The binder, a nanobody, covered a patch of strands and loops on a galectin from Haemonchus. The patch was rich in acidic side chains, mixed with other polar groups and a few hydrophobic ones.

Target sequence: MFGGATSSSVEAFNVTTPNEVIVPDFNNGRRLRVVVVPLTTGDRFEINLRTHSETAMHFNPRFDEDTVVFNSTSGGDWQNEERVQMPFHRERVYTIEFVGQYGKIQTLINGVIFHDFNERLPSHEIRAIAMDGAVHIHSVIYV

Starting nanobody: EVQLVESGGGLVQAGGSLRLSCVASGIDVADFYMAWYRQPPGNERDWVATITNKGINVADSVKGRFTVSRDNAKNTLYLQMNSLEPEDTATYYCWDHRNRIWGQGTLVTVSS

Predicted starting complex, target first:
């Protein structure tokens, strides 16, 4: 019972999309790890780190634009886009990790830093990870 | 070493046109993912347009008015801005994704 019963642990497998997995806390030093396989068809998928009412960080790979779009909402409205070159090939396995780091959310792909997104909303207010689009979600683990 | 130098900014009347240039050194513009961003006074940088090997994408707010091109012989990225509006007033930056390098920016002021 030590640690495990009071820990904010999440583990979900073969998550259908669209779906949302509750994250009981999002703090420095822990990782939301999502193992994905982009599908053969469909233009885009998204992973959203959600507060109660907003998207703290939108992660939106777009095959049709060869780009990953990062954004957030404020009052329900999309804010400024940050764009990074597409790293994904279809039908390959990727481990995506989101890590809170003192004023930013760092995204890693297969253990390599992909993008640092400066916080626009307090990341400790993140309560869920929402997933949708042309992607198979093998697992979501909060480590 | 990689350098990006923007030019072509200035004062223009609403409805006018400008062409911005981004001259690159230390990289080949044909081989990289490059973009234009702008920073309106007192605001955050916002994405304007991207050029990749698969084509060009522009922000909805400038679609139909702005286009991006490159001239490989001059190692230069261009932003053609037409039908300018006062809301387009900003410092415009060229961005090179591979080296994570910004240029110093060029100011565009659109007067009514």
């Amino acid at each position: 019972m030590f640690g495990g019963a009071t820990s904010s642990s999440v583990e979900a497998f073969n998550v259908t999309t669209p779906n949302e997995v509750i994250v009981p806390d999002f703090n420095n030093g822990r990782r939301l790890r999502v193992v994905v396989v982009p599908l053969t068809t469909g233009d885009r998928f998204e992973i959203n780190l959600r507060t109660h009412s907003e998207t703290a960080m939108h992660f939106n790979p777009r095959f049709d634009e060869d780009t990953v779009v990062f954004n957030s909402t404020s009052g329900g409205d999309w804010q400024n886009e940050e764009r990074v070159q597409m790293p994904f090939h279809r039908e390959r396995v990727y481990t995506i990790e989101f890590v809170g780091q003192y004023g930013k959310i760092q995204t890693l792909i297969n253990g390599v830093i992909f993008h640092d997104f400066n916080e626009r909303l307090p990341s400790h207010e993140i309560r869920a990870i929402a997933m949708d689009g042309a992607v198979h979600i093998h697992s979501v683990i909060y480590v | 070493e990689v350098q990006l130098v923007e030019s072509g900014g200035g004062l223009v009347q609403a409805g006018g046109s400008l062409r911005l240039s981004c001259v690159a050194s230390g990289i080949d513009v044909a081989d990289f993912y490059m973009a234009w961003y702008r920073q309106p006074p007192g605001n955050e940088r916002d994405w304007v347009a991207t050029i990749t090997n698969k084509g060009i994408n522009v922000a909805d707010s400038v679609k139909g008015r702005f286009t991006v091109s490159r001239d490989n012989a001059k190692n230069t990225l261009y932003l053609q801005m037409n039908s300018l509006e006062p809301e387009d007033t900003a410092t415009y930056y060229c961005w090179d994704h591979r080296n994570r390098i910004w240029g110093q920016g060029t100011l565009v002021t659109v007067s009514s």

Both chains were numbered sequentially, without an antibody numbering scheme. The site centred on target residues F63 to T67 and N80 to Q85, with I113 to H115 alongside. All structures and effects on binding came from computation, and none was measured in an experiment.

## Mutant 1: Y33I and T52S

In the presence of Y33I and T52S, predicted binding was diminished. Binder Y33, in CDR1, had hydrogen-bonded to target T67 and rested against V84 and Q85, while binder T52, in CDR2, had grazed target D66. The mutant had no reliable pose. Isoleucine lacks both the ring and the hydroxyl of tyrosine, a plausible cost, but the two changes could not be separated.

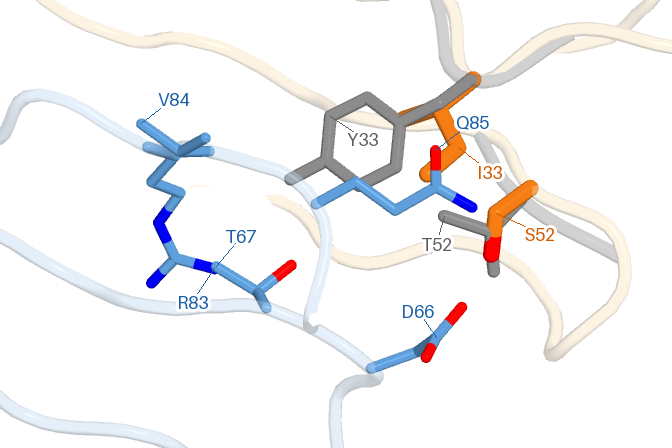
Y33I and T52S near target D66, T67, V84 and Q85, with old side chains in gray, new ones in orange and target residues in blue. In every panel, a dashed line is a polar contact in that particular model; a bond that most other predictions lack is treated as absent in the text.

## Mutant 2: T50V and K54G

Against the starting design, the CDR2 pair T50V and K54G likely lost on predicted binding. Binder T50 had lightly touched target R83, and binder K54 had lain against target D66. The changes removed a hydroxyl and a positive side chain together, and with no dependable model of the complex, neither could be singled out.

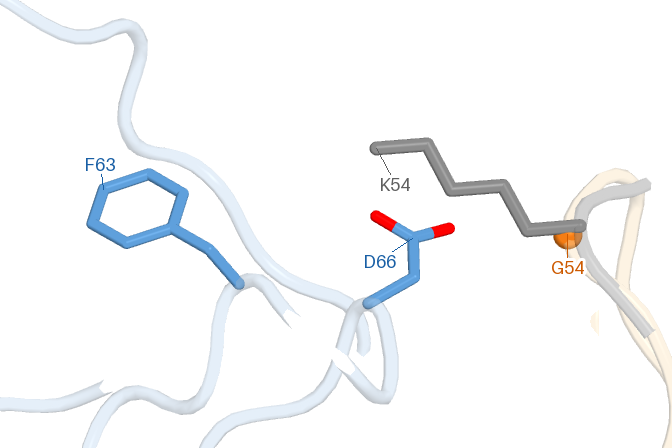
K54G beside target F63 and D66.

## Mutant 3: K54N

In this binder, K54N did not appreciably alter predicted binding. The nanobody nevertheless took a different pose: where K54 had met target D66, N54 lay against target E20 and hydrogen-bonded to its backbone. The tie therefore said little about how well asparagine replaced lysine at the original site, and the change was not kept.

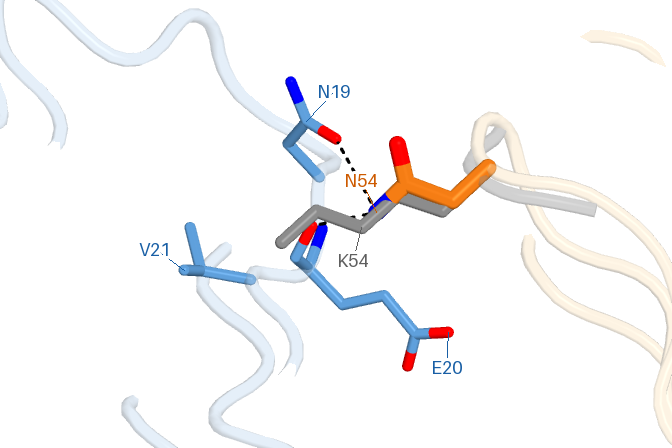
K54N beside target N19, E20 and V21.

## Mutant 4: T50L

The computed verdict on T50L was reduced binding. Binder T50 had only brushed target R83, yet the leucine mutant could not be placed with confidence. A longer, wholly nonpolar side chain may have suited this spot less well than threonine, although so slight a contact did not explain the loss.

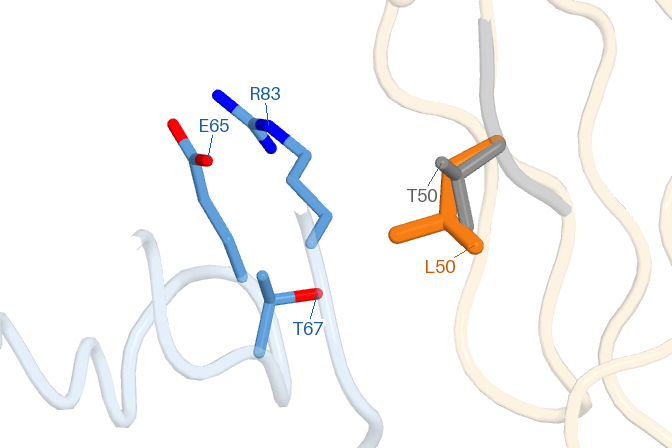
T50L near target E65, T67 and R83.

## Mutant 5: N57K

N57K made predicted binding weaker. Binder N57, in CDR2, had sat against target E65, and lysine could in principle have formed a salt bridge there, but no trustworthy pose emerged. Target R83 was also nearby, so a positive charge may have met repulsion as well as attraction.

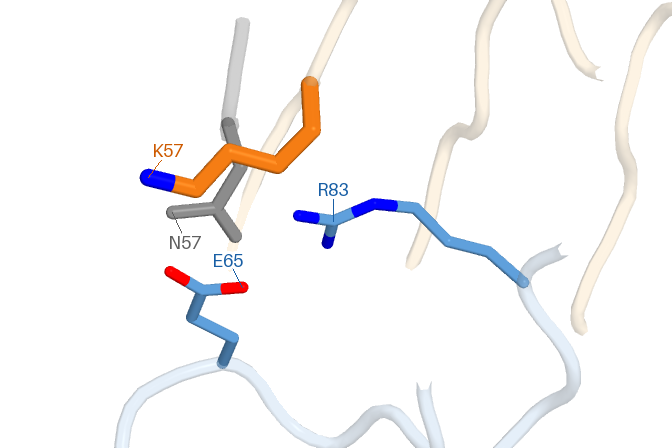
N57K with target E65 and R83.

## Mutant 6: N57R

With N57R present, modelled binding appeared diminished. Arginine replaced the asparagine that had contacted target E65, and again the complex was uncertain. Two basic side chains had now fared poorly here, suggesting that an acidic neighbour was not enough to make a positive charge useful.

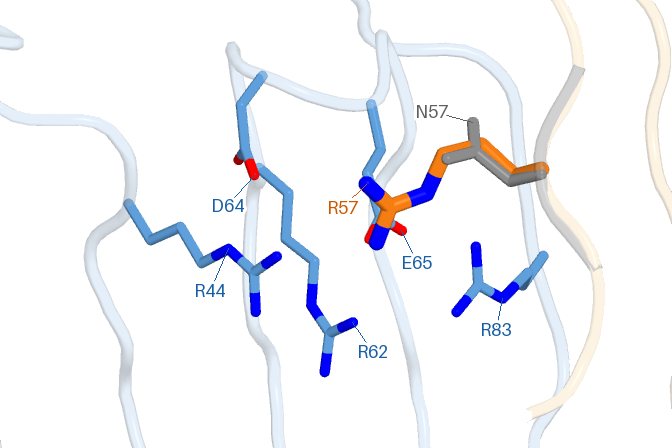
N57R near target R62, D64, E65 and R83.

## Mutant 7: T50S and N57T

Against the best design so far, still the starting one, T50S with N57T was predicted to lose on binding. The original residues had touched target R83 and E65, respectively. Both replacements were small and polar, yet no convincing pose was found, and this mutant alone could not show which change mattered.

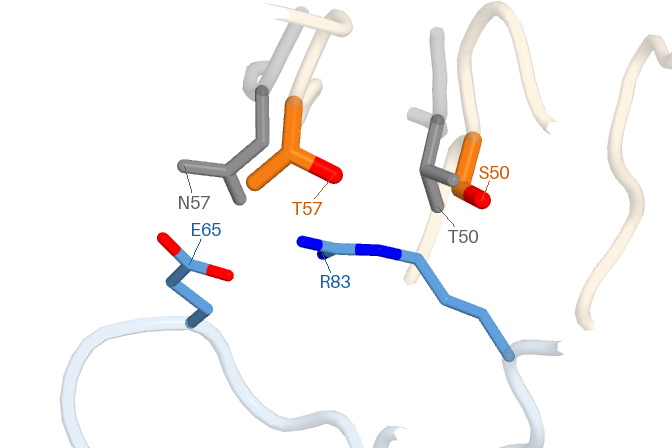
T50S and N57T with target E65 and R83.

## Mutant 8: T50S

On its own, T50S reduced predicted binding, so the previous loss need not have involved N57T. Serine kept the hydroxyl near target R83 but lacked threonine's methyl group, and the pose was unresolved. Since leucine had also lost, threonine's particular shape may have helped support the binder's own structure.

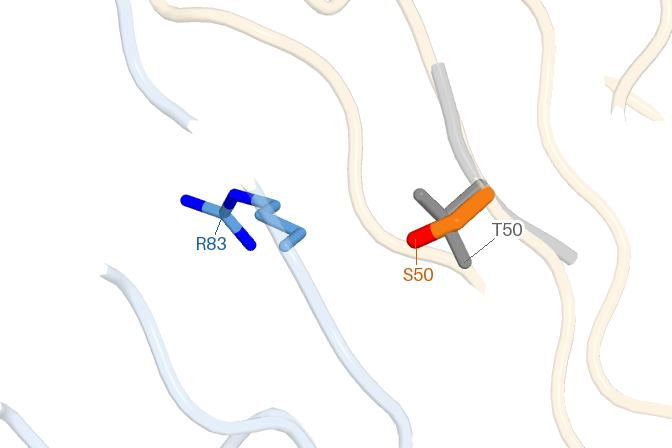
T50S beside target R83.

## Mutant 9: R100F

The verdict on R100F was a predicted drop in binding. Binder R100, in CDR3, had made glancing contact with target I113 and F114. Phenylalanine might have seemed a natural partner for these hydrophobic residues, but it gave no reliable pose. Arginine's reach or its hydrogen-bond donors may have mattered more.

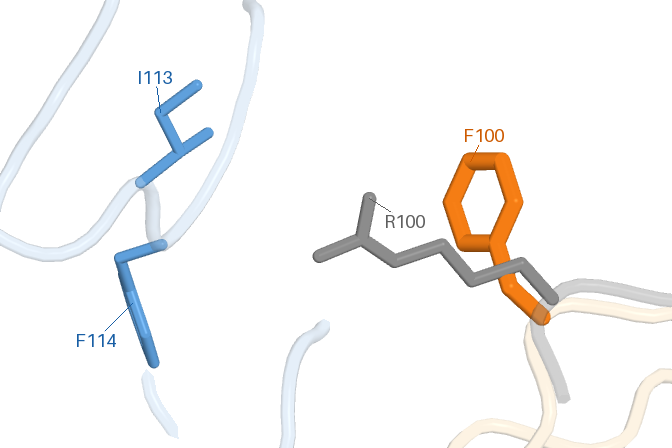
R100F beside target I113 and F114.

## Mutant 10: N53K

N53K made predicted binding stronger. Binder N53, in CDR2, had made no lasting contact with the target, whereas K53 reached target D66. The longer side chain probably bridged a gap and brought its positive charge toward the aspartate. N53K was carried forward in the best design so far.

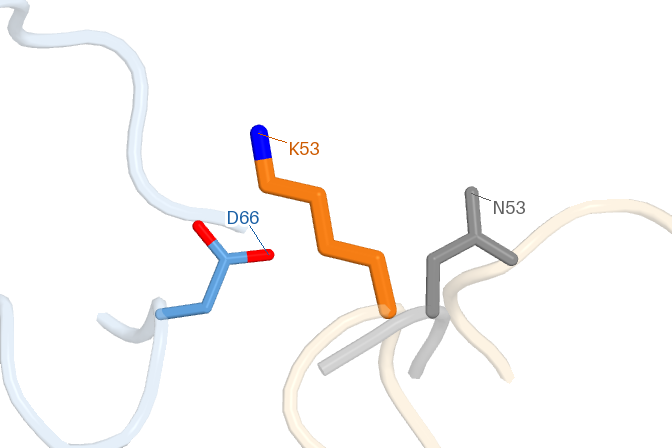
N53K beside target D66.

## Mutant 11: Y33S and T52Y

In the presence of Y33S and T52Y, predicted binding fell far below that of the N53K design. Serine removed the side chain that had bonded to target T67 and covered V84 and Q85. Tyrosine added bulk where binder T52 had skimmed target E65, D66 and T67. Lost contact, crowding or both could have been responsible, but there was no credible pose to distinguish them.

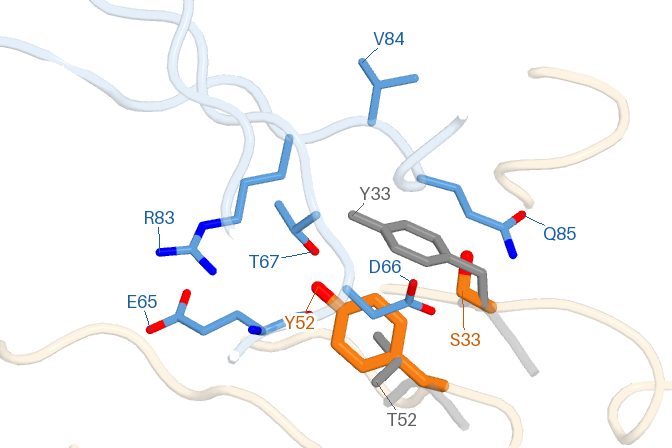
Y33S and T52Y near target E65 to T67 and R83 to Q85.

## Mutant 12: N57F

Against the best design so far, N57F likely won on predicted binding. Like asparagine, phenylalanine lay against target E65, and the new contacts appeared elsewhere in CDR2. Binder T52 hydrogen-bonded to the backbone of target E65, and binder K54 settled against target D64 and E65. A flat, uncharged ring may have seated the loop in a way that lysine and arginine could not. N57F was kept alongside N53K.

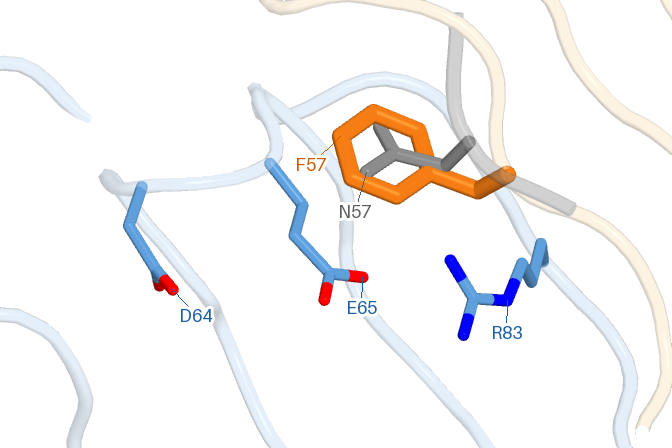
N57F with target D64, E65 and R83.

## Mutant 13: Y33N

In this binder, Y33N reduced predicted binding. N33 stayed against target Q85 and formed a hydrogen bond to the backbone of target D66, but it gave up tyrosine's bond to T67 and its packing with T67 and V84. The new bond apparently did not repay those losses, and the mutant was set aside.

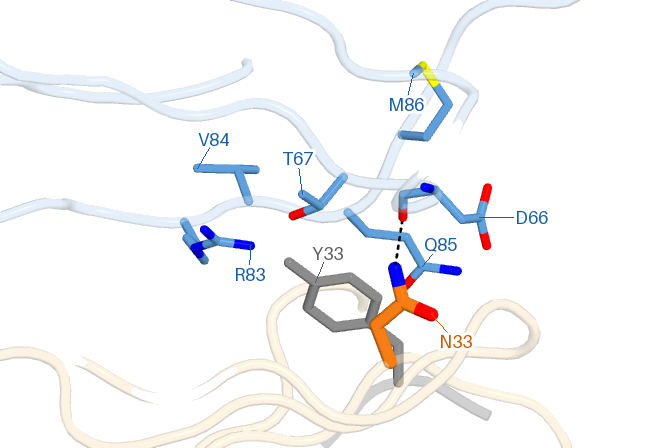
Y33N near target D66, T67, V84 and Q85.

## Mutant 14: R98Q

The computed verdict on R98Q was essentially unchanged binding. Neither arginine nor glutamine at this CDR3 position held a persistent contact with the target, consistent with the charge mattering little in this design. R98 was retained.

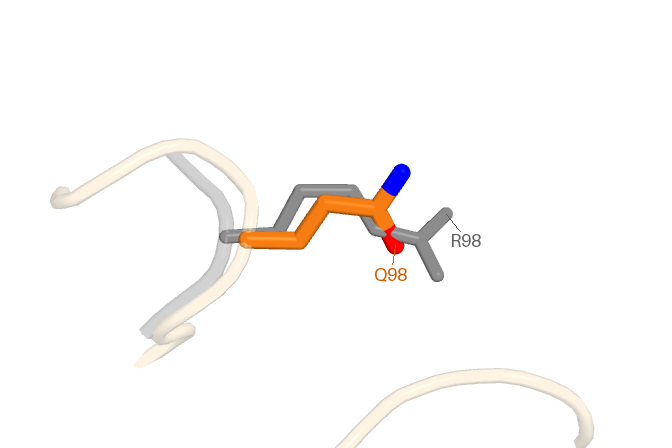
R98Q, with no target residue close enough to be drawn.

## Mutant 15: Y33N and H97E

Together, Y33N and H97E made predicted binding much stronger than in the best design so far, and both were kept. Binder H97, in CDR3, had rested against target V84 and Q85. E97 preserved those contacts, extended them to R83, hydrogen-bonded to T67 and formed a backbone-to-backbone bond with Q85. Binder N33 bonded to the backbone of target D66 and, through its own backbone, to Q85. Elsewhere, binder W95 gained a hydrogen bond to the backbone of target R83, while binder R98 and R100 closed against target Q85 and V84, respectively.

Because Y33N alone had lost on the same background, adding H97E was what reversed the outcome. Glutamate took over the bond to target T67, perhaps using room that tyrosine had vacated. H97E was never tried alone, so whether it needed N33 remained unknown.

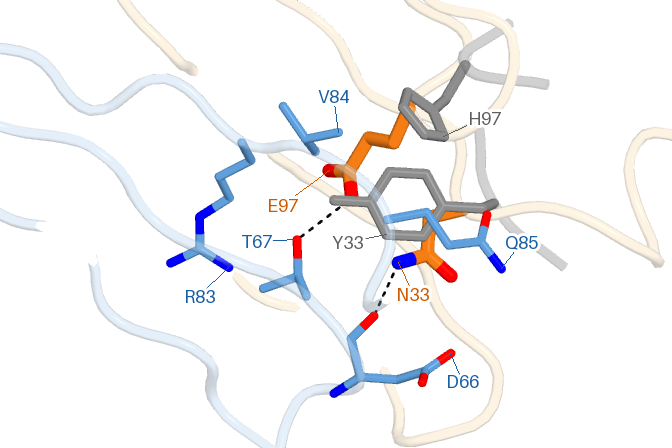
Y33N and H97E with target D66, T67, R83, V84 and Q85.

## The final design and its target

The best design overall carried Y33N, N53K, N57F and H97E. Its interface was modelled with confidence, and its predicted binding was far better than that of the starting nanobody.

Final sequence: EVQLVESGGGLVQAGGSLRLSCVASGIDVADFNMAWYRQPPGNERDWVATITKKGIFVADSVKGRFTVSRDNAKNTLYLQMNSLEPEDTATYYCWDERNRIWGQGTLVTVSS

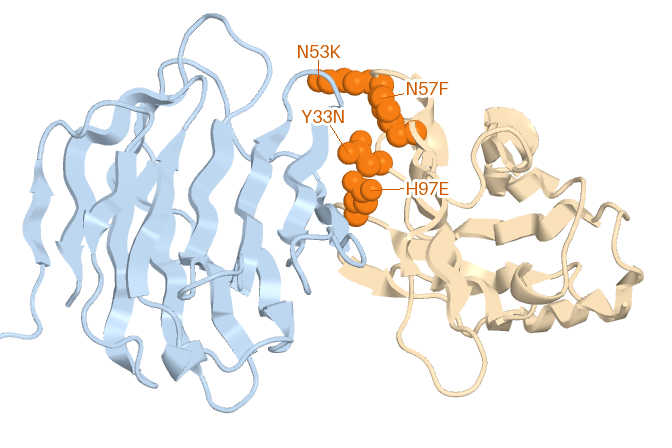
The whole final complex, with the target in pale blue, the binder in pale orange and side chains that differ from the start as orange spheres.

Along the target's acidic stretch, D64 to D66, the predictions favored a CDR2 with lysine at 53 and an uncharged aromatic ring at 57, accompanied by T52 and K54. At target T67 and the R83 to Q85 strand, they favored a small amide at binder position 33 paired with glutamate at 97. Binder Y37 and W95 bonded to that strand's backbone, and framework D46 and W47 covered target N80, E81 and R83, although these four were never varied. Arginine was preferred to phenylalanine at binder position 100, where it ultimately bonded to the backbone of target I113 and F114.

The predictions argued against a positive charge at binder position 57, leucine or serine at 50, and removing Y33 without supplying another partner for target T67. Overall, they favored a binder that placed positive charge selectively and offered hydrogen bonds to the target's exposed backbone.